# Mutating a minibinder against HypA

The target was hydrogenase maturation factor HypA from Hyphomicrobiaceae.

Target sequence: MHELTIASALVEQVCDHARDRGASRVGSIRIRMGALSGIAKALHFCFPSAAKGTLCDGAVLYIDEVPLTVMCVRCDAIKTPSGHYNFRCPDCGHPTPKVITGREMQLASIELVGADAPPAGAHASAGATDNSLSSQGI

Starting binder sequence: QLDLIYEYLFYQRVQFFKVAFRKAKENGDDLSKYKRFFKKHLREEAEEMLEATKDDPKIYKKVKKTAKKYMKELKEFFEEQSQ

Folding the sequences together gives this model.
Amino acid sequence: MHELTIASALVEQVCDHARDRGASRVGSIRIRMGALSGIAKALHFCFPSAAKGTLCDGAVLYIDEVPLTVMCVRCDAIKTPSGHYNFRCPDCGHPTPKVITGREMQLASIELVGADAPPAGAHASAGATDNSLSSQGI
Amino acid sequence: QLDLIYEYLFYQRVQFFKVAFRKAKENGDDLSKYKRFFKKHLREEAEEMLEATKDDPKIYKKVKKTAKKYMKELKEFFEEQSQ
Repeated sequence: MHELTIASALVEQVCDHARDRGASRVGSIRIRMGALSGIAKALHFCFPSAAKGTLCDGAVLYIDEVPLTVMCVRCDAIKTPSGHYNFRCPDCGHPTPKVITGREMQLASIELVGADAPPAGAHASAGATDNSLSSQGI
Repeated sequence: QLDLIYEYLFYQRVQFFKVAFRKAKENGDDLSKYKRFFKKHLREEAEEMLEATKDDPKIYKKVKKTAKKYMKELKEFFEEQSQ
């Protein structure tokens, strides 16, 4: 949990990746963010400033929300509460402090412009928009 | 405990806002826009948490006290940054 610069830490991580791939810029960034983070709108609001003057400048930020799910020990089942700040089982009312999903903050994909082709066996999702590269070797 | 969850959520939001505000200040952004956005966001989060806990007076009271604490902390942070 590193709150120093959530938007800036994201930008730094993406820029480091883009530089390692020789990209001229970042086209888009996709994040999976848990509903409990409570900062999706704030991250959208702050991202342009954090990206200004970096390889991420002008990139489109996509945030996919991961819903809150909790364990109800009384029902012995995973539940989706009626609201993402409601930590009680929607069926039996028992407290549900054990969170199963909803805390995520994961970089899902990056679209690079001007990047090299990934090496054989590497995950290629980050280079989708730069697939004009001639390398098809494995 | 449930009350520790709400304390952590408020803590996390305020720390994010402080870092983002300092960055905006370094970048020369319109700081009044950021103050309005962060204060409104924290207030709306508090209202949602209070609504979600309204049927449990013990937790509701703790959430209300916690919300006041962190809203004050954010206000004091903005005052410090204006110097």

All structures and effects described here were computed from models of the binding interface rather than measured.

Variant 1. Swapping in Glu48Lys was predicted to make a stronger binder, and the mutation was carried forward. On the binder's second helix, both the old glutamate and the new lysine lay against target Tyr85. Reversing the charge may have suited the surroundings, but the unchanged contact did not explain the gain.

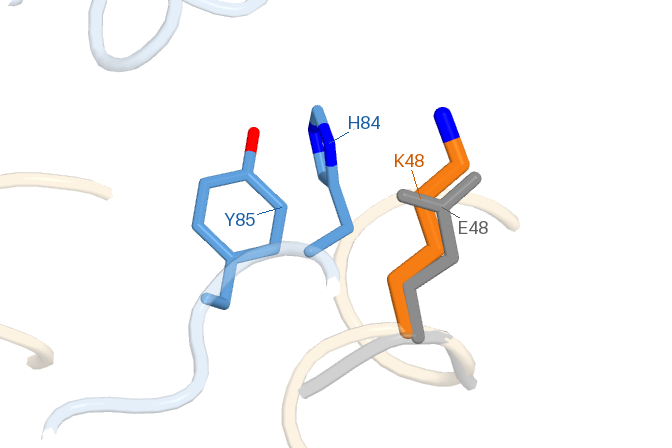
Glu48Lys near target His84 and Tyr85, with the old side chain in gray, the new one in orange and target residues in blue. These views use one predicted model apiece and draw its polar contacts as dashes; the text counts only contacts that most of the models share.

Variant 2. Together, Tyr6Trp, Asp29Leu, Lys33Phe and His41Asn appeared highly detrimental to predicted binding and were discarded. Binder Tyr6 had hydrogen-bonded to the backbone of target Tyr85 and rested against target Phe87. Binder Asp29 and His41 had made hydrogen bonds to the target's Ser49 and Gly38 backbone, respectively, while binder Lys33 had touched target Phe45. The mutant could not be placed reliably on the target, so its contacts were unknown, and no single mutation could be blamed.

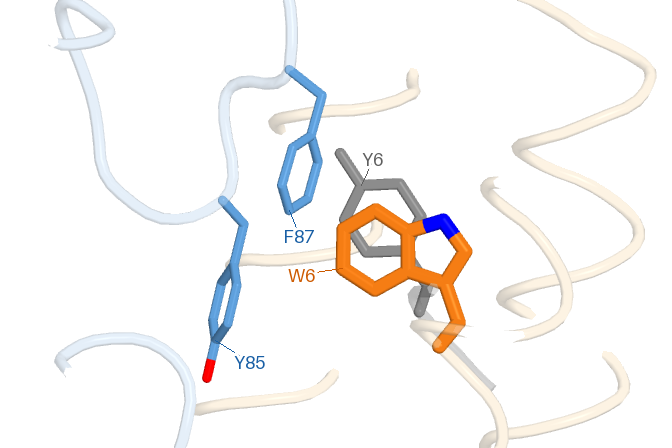
Tyr6Trp with target Tyr85 and Phe87.

Variant 3. The computation classed Arg13Ile as affinity-enhancing, and it joined Glu48Lys in the best design so far. From the binder's first helix, arginine had touched target Gly38 and hydrogen-bonded to target Tyr85 and the backbone of target Leu36 and Ser37. Isoleucine instead nestled against target Gly38 and Ile39. Elsewhere, binder Leu9 reached target Phe87, and target Glu3 gained a contact with binder Val19 and a salt bridge with binder Arg22. A compact nonpolar side chain probably suited this target loop because burying a charge can cost more than its hydrogen bonds repay.

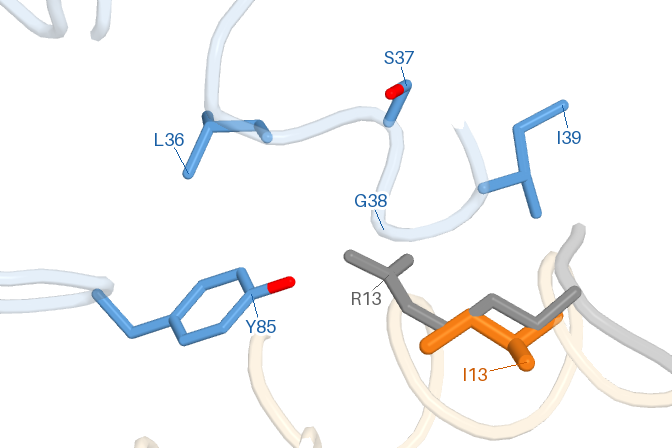
Arg13Ile with target Leu36, Ser37, Gly38, Ile39 and Tyr85.

Variant 4. Incorporating Val19Ala left predicted affinity about the same, and it was not adopted. Valine, on the binder's first helix, had leaned on target Glu3 and Thr5, whereas the smaller alanine only grazed Thr5. That packing apparently contributed little.

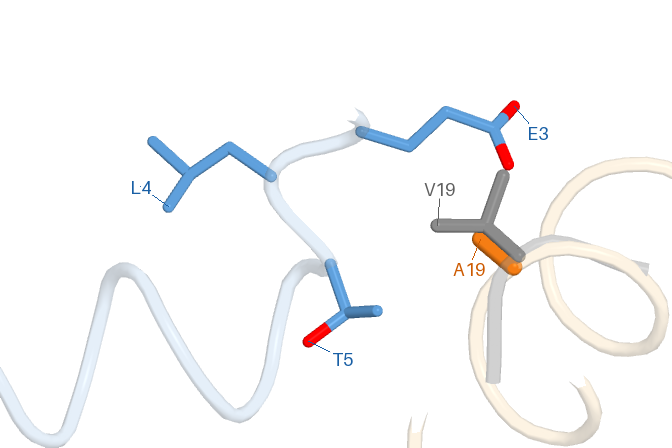
Val19Ala with target Glu3, Leu4 and Thr5.

Variant 5. Swapping in Glu45Asn gave a weaker predicted binder than the best design so far, so glutamate stayed. On the binder's second helix, glutamate had both packed against and hydrogen-bonded to target Tyr85. Asparagine kept both interactions and added a hydrogen bond to the backbone of target Gly38, while binder Ala52 met target Asn86. These contacts did not account for the decline; glutamate's charge or longer reach may have mattered.

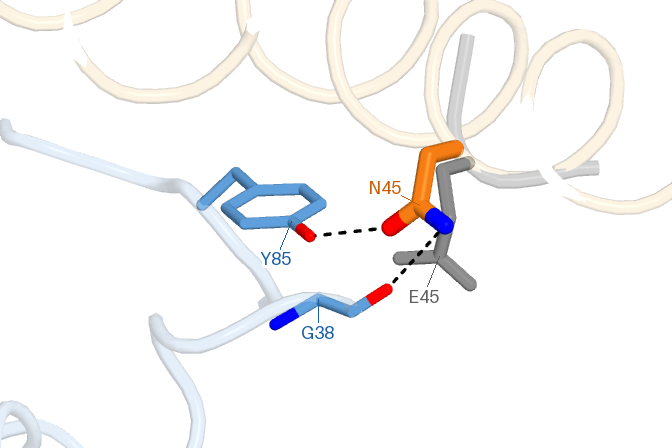
Glu45Asn with target Gly38 and Tyr85.

Variant 6. Phe16Ile appeared severely detrimental to modelled binding and was rejected. From the binder's first helix, phenylalanine had covered a hydrophobic patch formed by target Ile6, Ile39, Ala42, Leu43 and Cys46. Isoleucine reached only target Leu4 and Ile39, and binder Arg22 lost its salt bridge to target Glu3. Although also nonpolar, the smaller, branched side chain probably could not fill the space that the flat ring had occupied.

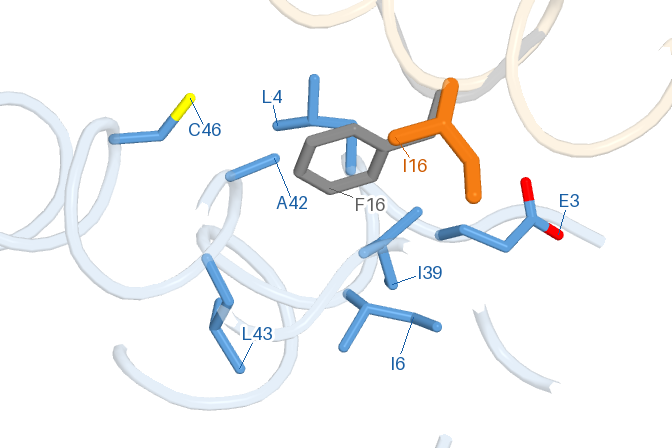
Phe16Ile with target Leu4, Ile6, Ile39, Ala42, Leu43 and Cys46.

Variant 7. The prediction for Glu45Lys was affinity-reducing, and glutamate again stayed. Lysine lay against target Gly38 and Tyr85 but lacked glutamate's hydrogen bond to that tyrosine. Binder Leu9 also lost target Phe87, and binder Val19 and Arg22 lost target Glu3. Since asparagine had kept the hydrogen bond and still fared worse, this site plausibly preferred a negatively charged acceptor for the tyrosine hydroxyl.

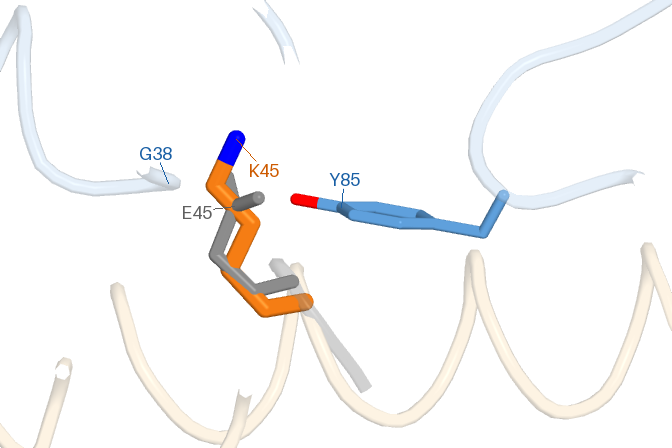
Glu45Lys with target Gly38 and Tyr85.

Variant 8. Incorporating Phe37Asp sharply reduced predicted affinity, and it was dropped. Phenylalanine, on the binder's second helix, had lain across Lys41, Ala42 and Phe45 of a target helix; aspartate retained only Phe45. The cause could have been the lost packing or the cost of stripping water from a carboxylate beside an aromatic ring.

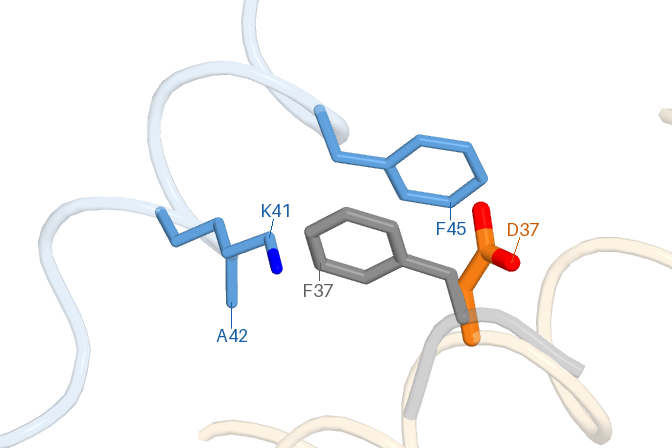
Phe37Asp with target Lys41, Ala42 and Phe45.

Variant 9. Swapping in Phe16Asp was predicted to leave a weaker binder, so phenylalanine remained. Aspartate touched target Thr5 and Ile39 but gave up the rest of the hydrophobic patch, and the salt bridge from binder Arg22 to target Glu3 disappeared. Losing the ring was again the likely cause. The penalty was milder than with isoleucine, perhaps because binder Val19 and Tyr34 picked up target Ile6 and Cys46, respectively.

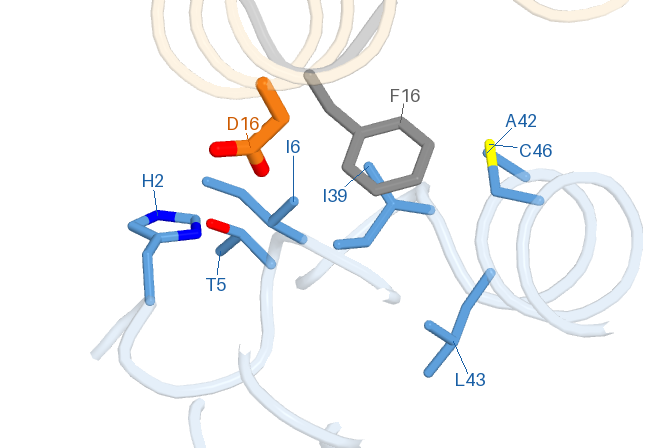
Phe16Asp with target Thr5, Ile6, Ile39, Ala42, Leu43 and Cys46.

Variant 10. Phe16Leu appeared strongly detrimental to computed binding and was set aside. Leucine met target Ala7 and Ile39 but missed the target's Ile6, Ala42, Leu43 and Cys46, while binder Ile13 slipped off target Gly38. Taken together, the replacements at this position suggested that the patch needed the ring's size and shape, and that hydrophobicity alone was insufficient.

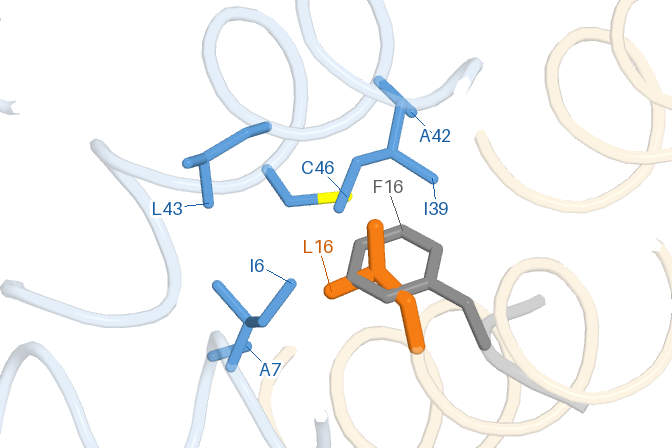
Phe16Leu with target Ile6, Ala7, Ile39, Ala42, Leu43 and Cys46.

Variant 11. Phe37Val was computed to be roughly affinity-neutral and was not carried forward. Like aspartate, valine kept target Phe45 and lost target Lys41 and Ala42; this time, binder Phe38 also reached target Phe45. The contrast suggested that aspartate's charge, more than its small size, had caused the earlier penalty.

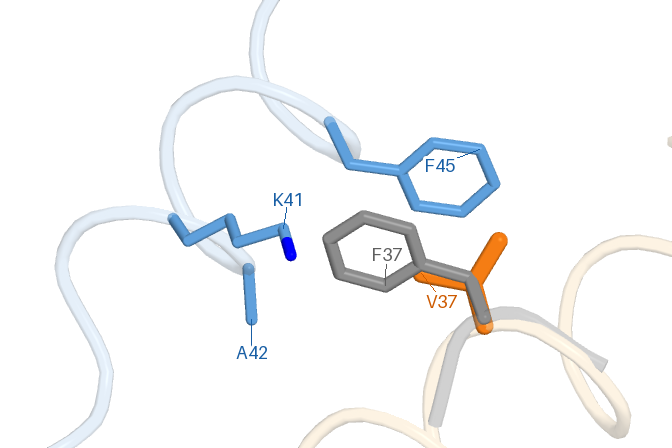
Phe37Val with target Lys41, Ala42 and Phe45.

Variant 12. Incorporating Ile13Asp greatly reduced expected affinity, so isoleucine stayed. Where isoleucine had sat against target Gly38 and Ile39, aspartate only brushed target Ser37 and Ile39. The contacts with target Phe87 and Glu3 that had arrived with Arg13Ile also vanished. A short, charged side chain seemingly offered this loop neither isoleucine's packing nor arginine's hydrogen bonds.

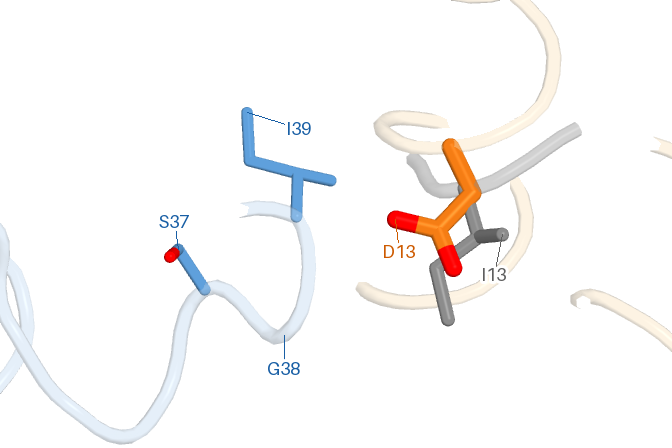
Ile13Asp with target Ser37, Gly38 and Ile39.

Variant 13. Swapping in Met49Asp produced a far weaker binder in the prediction, and it was rejected. Methionine, on the binder's second helix, had pressed against target Tyr85, whereas aspartate made no lasting contact with the target. Binder Leu9 and Glu45 lost their hold on that tyrosine too, suggesting that methionine's flexible, nonpolar chain had supported a whole cluster around the ring.

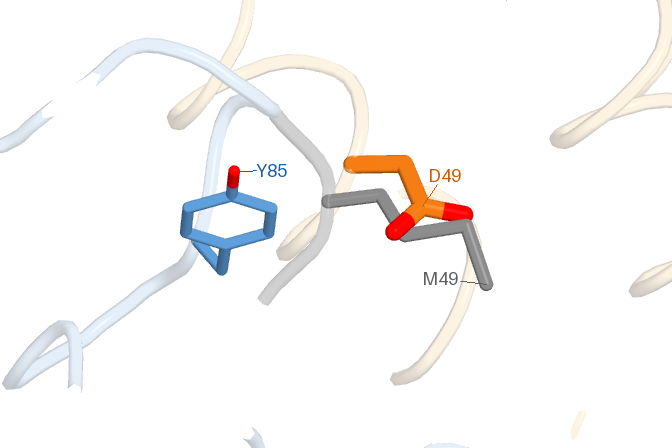
Met49Asp with target Tyr85.

Variant 14. The combination of Arg22Tyr, Lys23Met, Glu26Ala and His41Ile appeared beneficial to predicted binding, and all were carried into the best design so far. On the binder's first helix, Tyr22 traded arginine's salt bridge with target Glu3 for packing against target Met1. Binder Met23 kept lysine's contact with target Thr5 and added target Ala50, while binder Ala26 gave up a faint contact with target Met1. On the second helix, binder Ile41 lay against target Lys41, replacing histidine's hydrogen bond to the backbone of target Gly38. Binder Phe38 also reached target Ala42, and binder Asn27 regained a hydrogen bond to the backbone of target Ser49. Broader nonpolar packing may have outweighed the lost polar interactions, but no mutation could be credited individually.

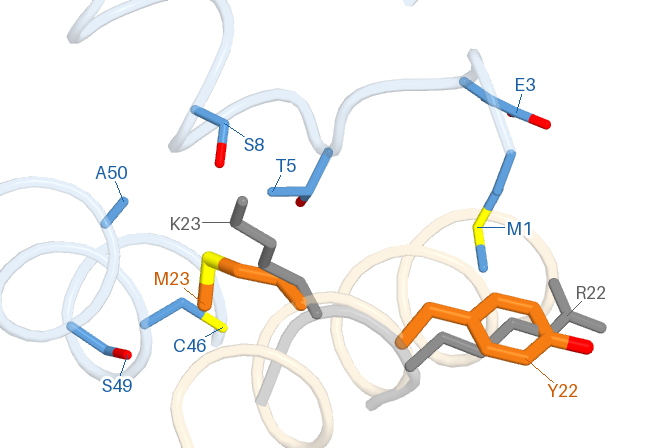
Lys23Met and Arg22Tyr with target Met1, Glu3, Thr5, Ser49 and Ala50.

Variant 15. The computation classed Gln12Arg as essentially affinity-neutral, and it was not kept. Neither glutamine nor arginine engaged the target consistently from this spot on the binder's first helix, which probably explained why the added charge mattered so little.

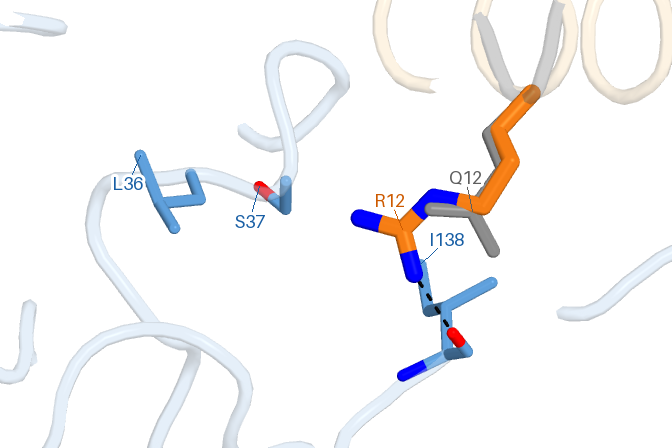
Gln12Arg with target Leu36, Ser37 and Ile138.

Variant 16. Incorporating Glu7Asp did not appreciably alter predicted affinity, and the best design so far stood. Shortening this acidic side chain on the binder's first helix preserved its charge, and neither version held a contact with the target. Binder Tyr22 lost touch with target Met1, hinting that this contact was dispensable.

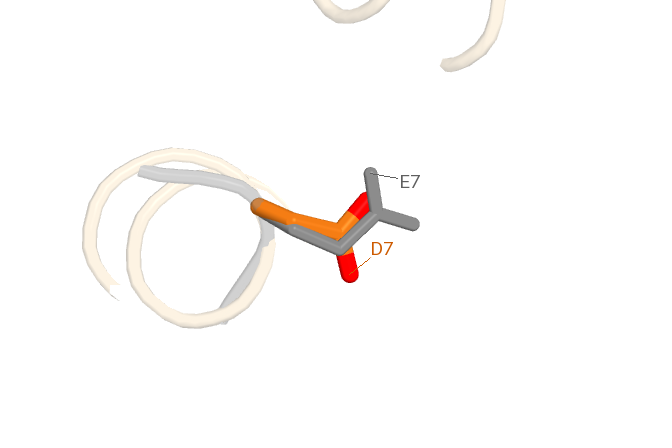
Glu7Asp, with no target residue close enough to be drawn.

The best design overall was variant 14, which carried Arg13Ile, Arg22Tyr, Lys23Met, Glu26Ala, His41Ile and Glu48Lys. It was predicted to bind far better than the starting design, and its interface was modelled with confidence.

Final binder sequence: QLDLIYEYLFYQIVQFFKVAFYMAKANGDDLSKYKRFFKKILREEAEKMLEATKDDPKIYKKVKKTAKKYMKELKEFFEEQSQ

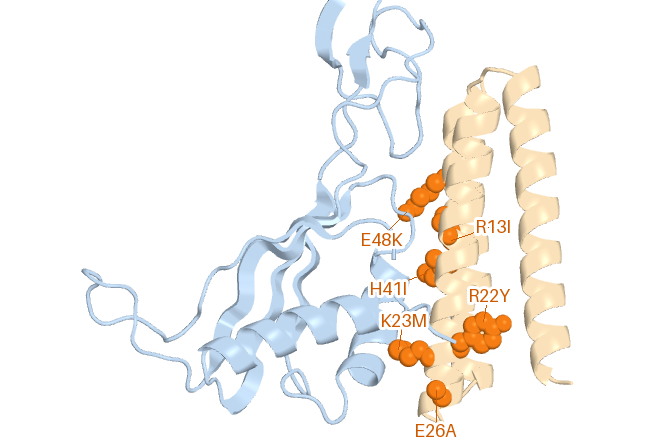
The final complex, with the target in pale blue, the binder in pale orange and side chains that differ from the start as orange spheres.

Against this target, the predictions favored phenylalanine at binder position 16, covering the patch of target Ile6, Ile39, Ala42, Leu43 and Cys46. They preferred nonpolar isoleucine at binder position 13, against the target's Gly38 and Ile39, and accepted either phenylalanine or valine at binder position 37, beside target Phe45. Around target Tyr85, they favored binder Met49 for packing, Glu45 as a charged hydrogen-bond partner, and lysine over glutamate at position 48. Binder Tyr22, Met23, Ala26 and Ile41 were favored as a group, while positions 7, 12 and 19 tolerated the mutations tried.

The predictions argued against aspartate at binder positions 13, 16, 37 and 49, against asparagine or lysine at 45, and against making Tyr6Trp, Asp29Leu, Lys33Phe and His41Asn together. They also strongly disfavored replacing the ring of binder Phe16 with leucine or isoleucine, however conservative those swaps looked.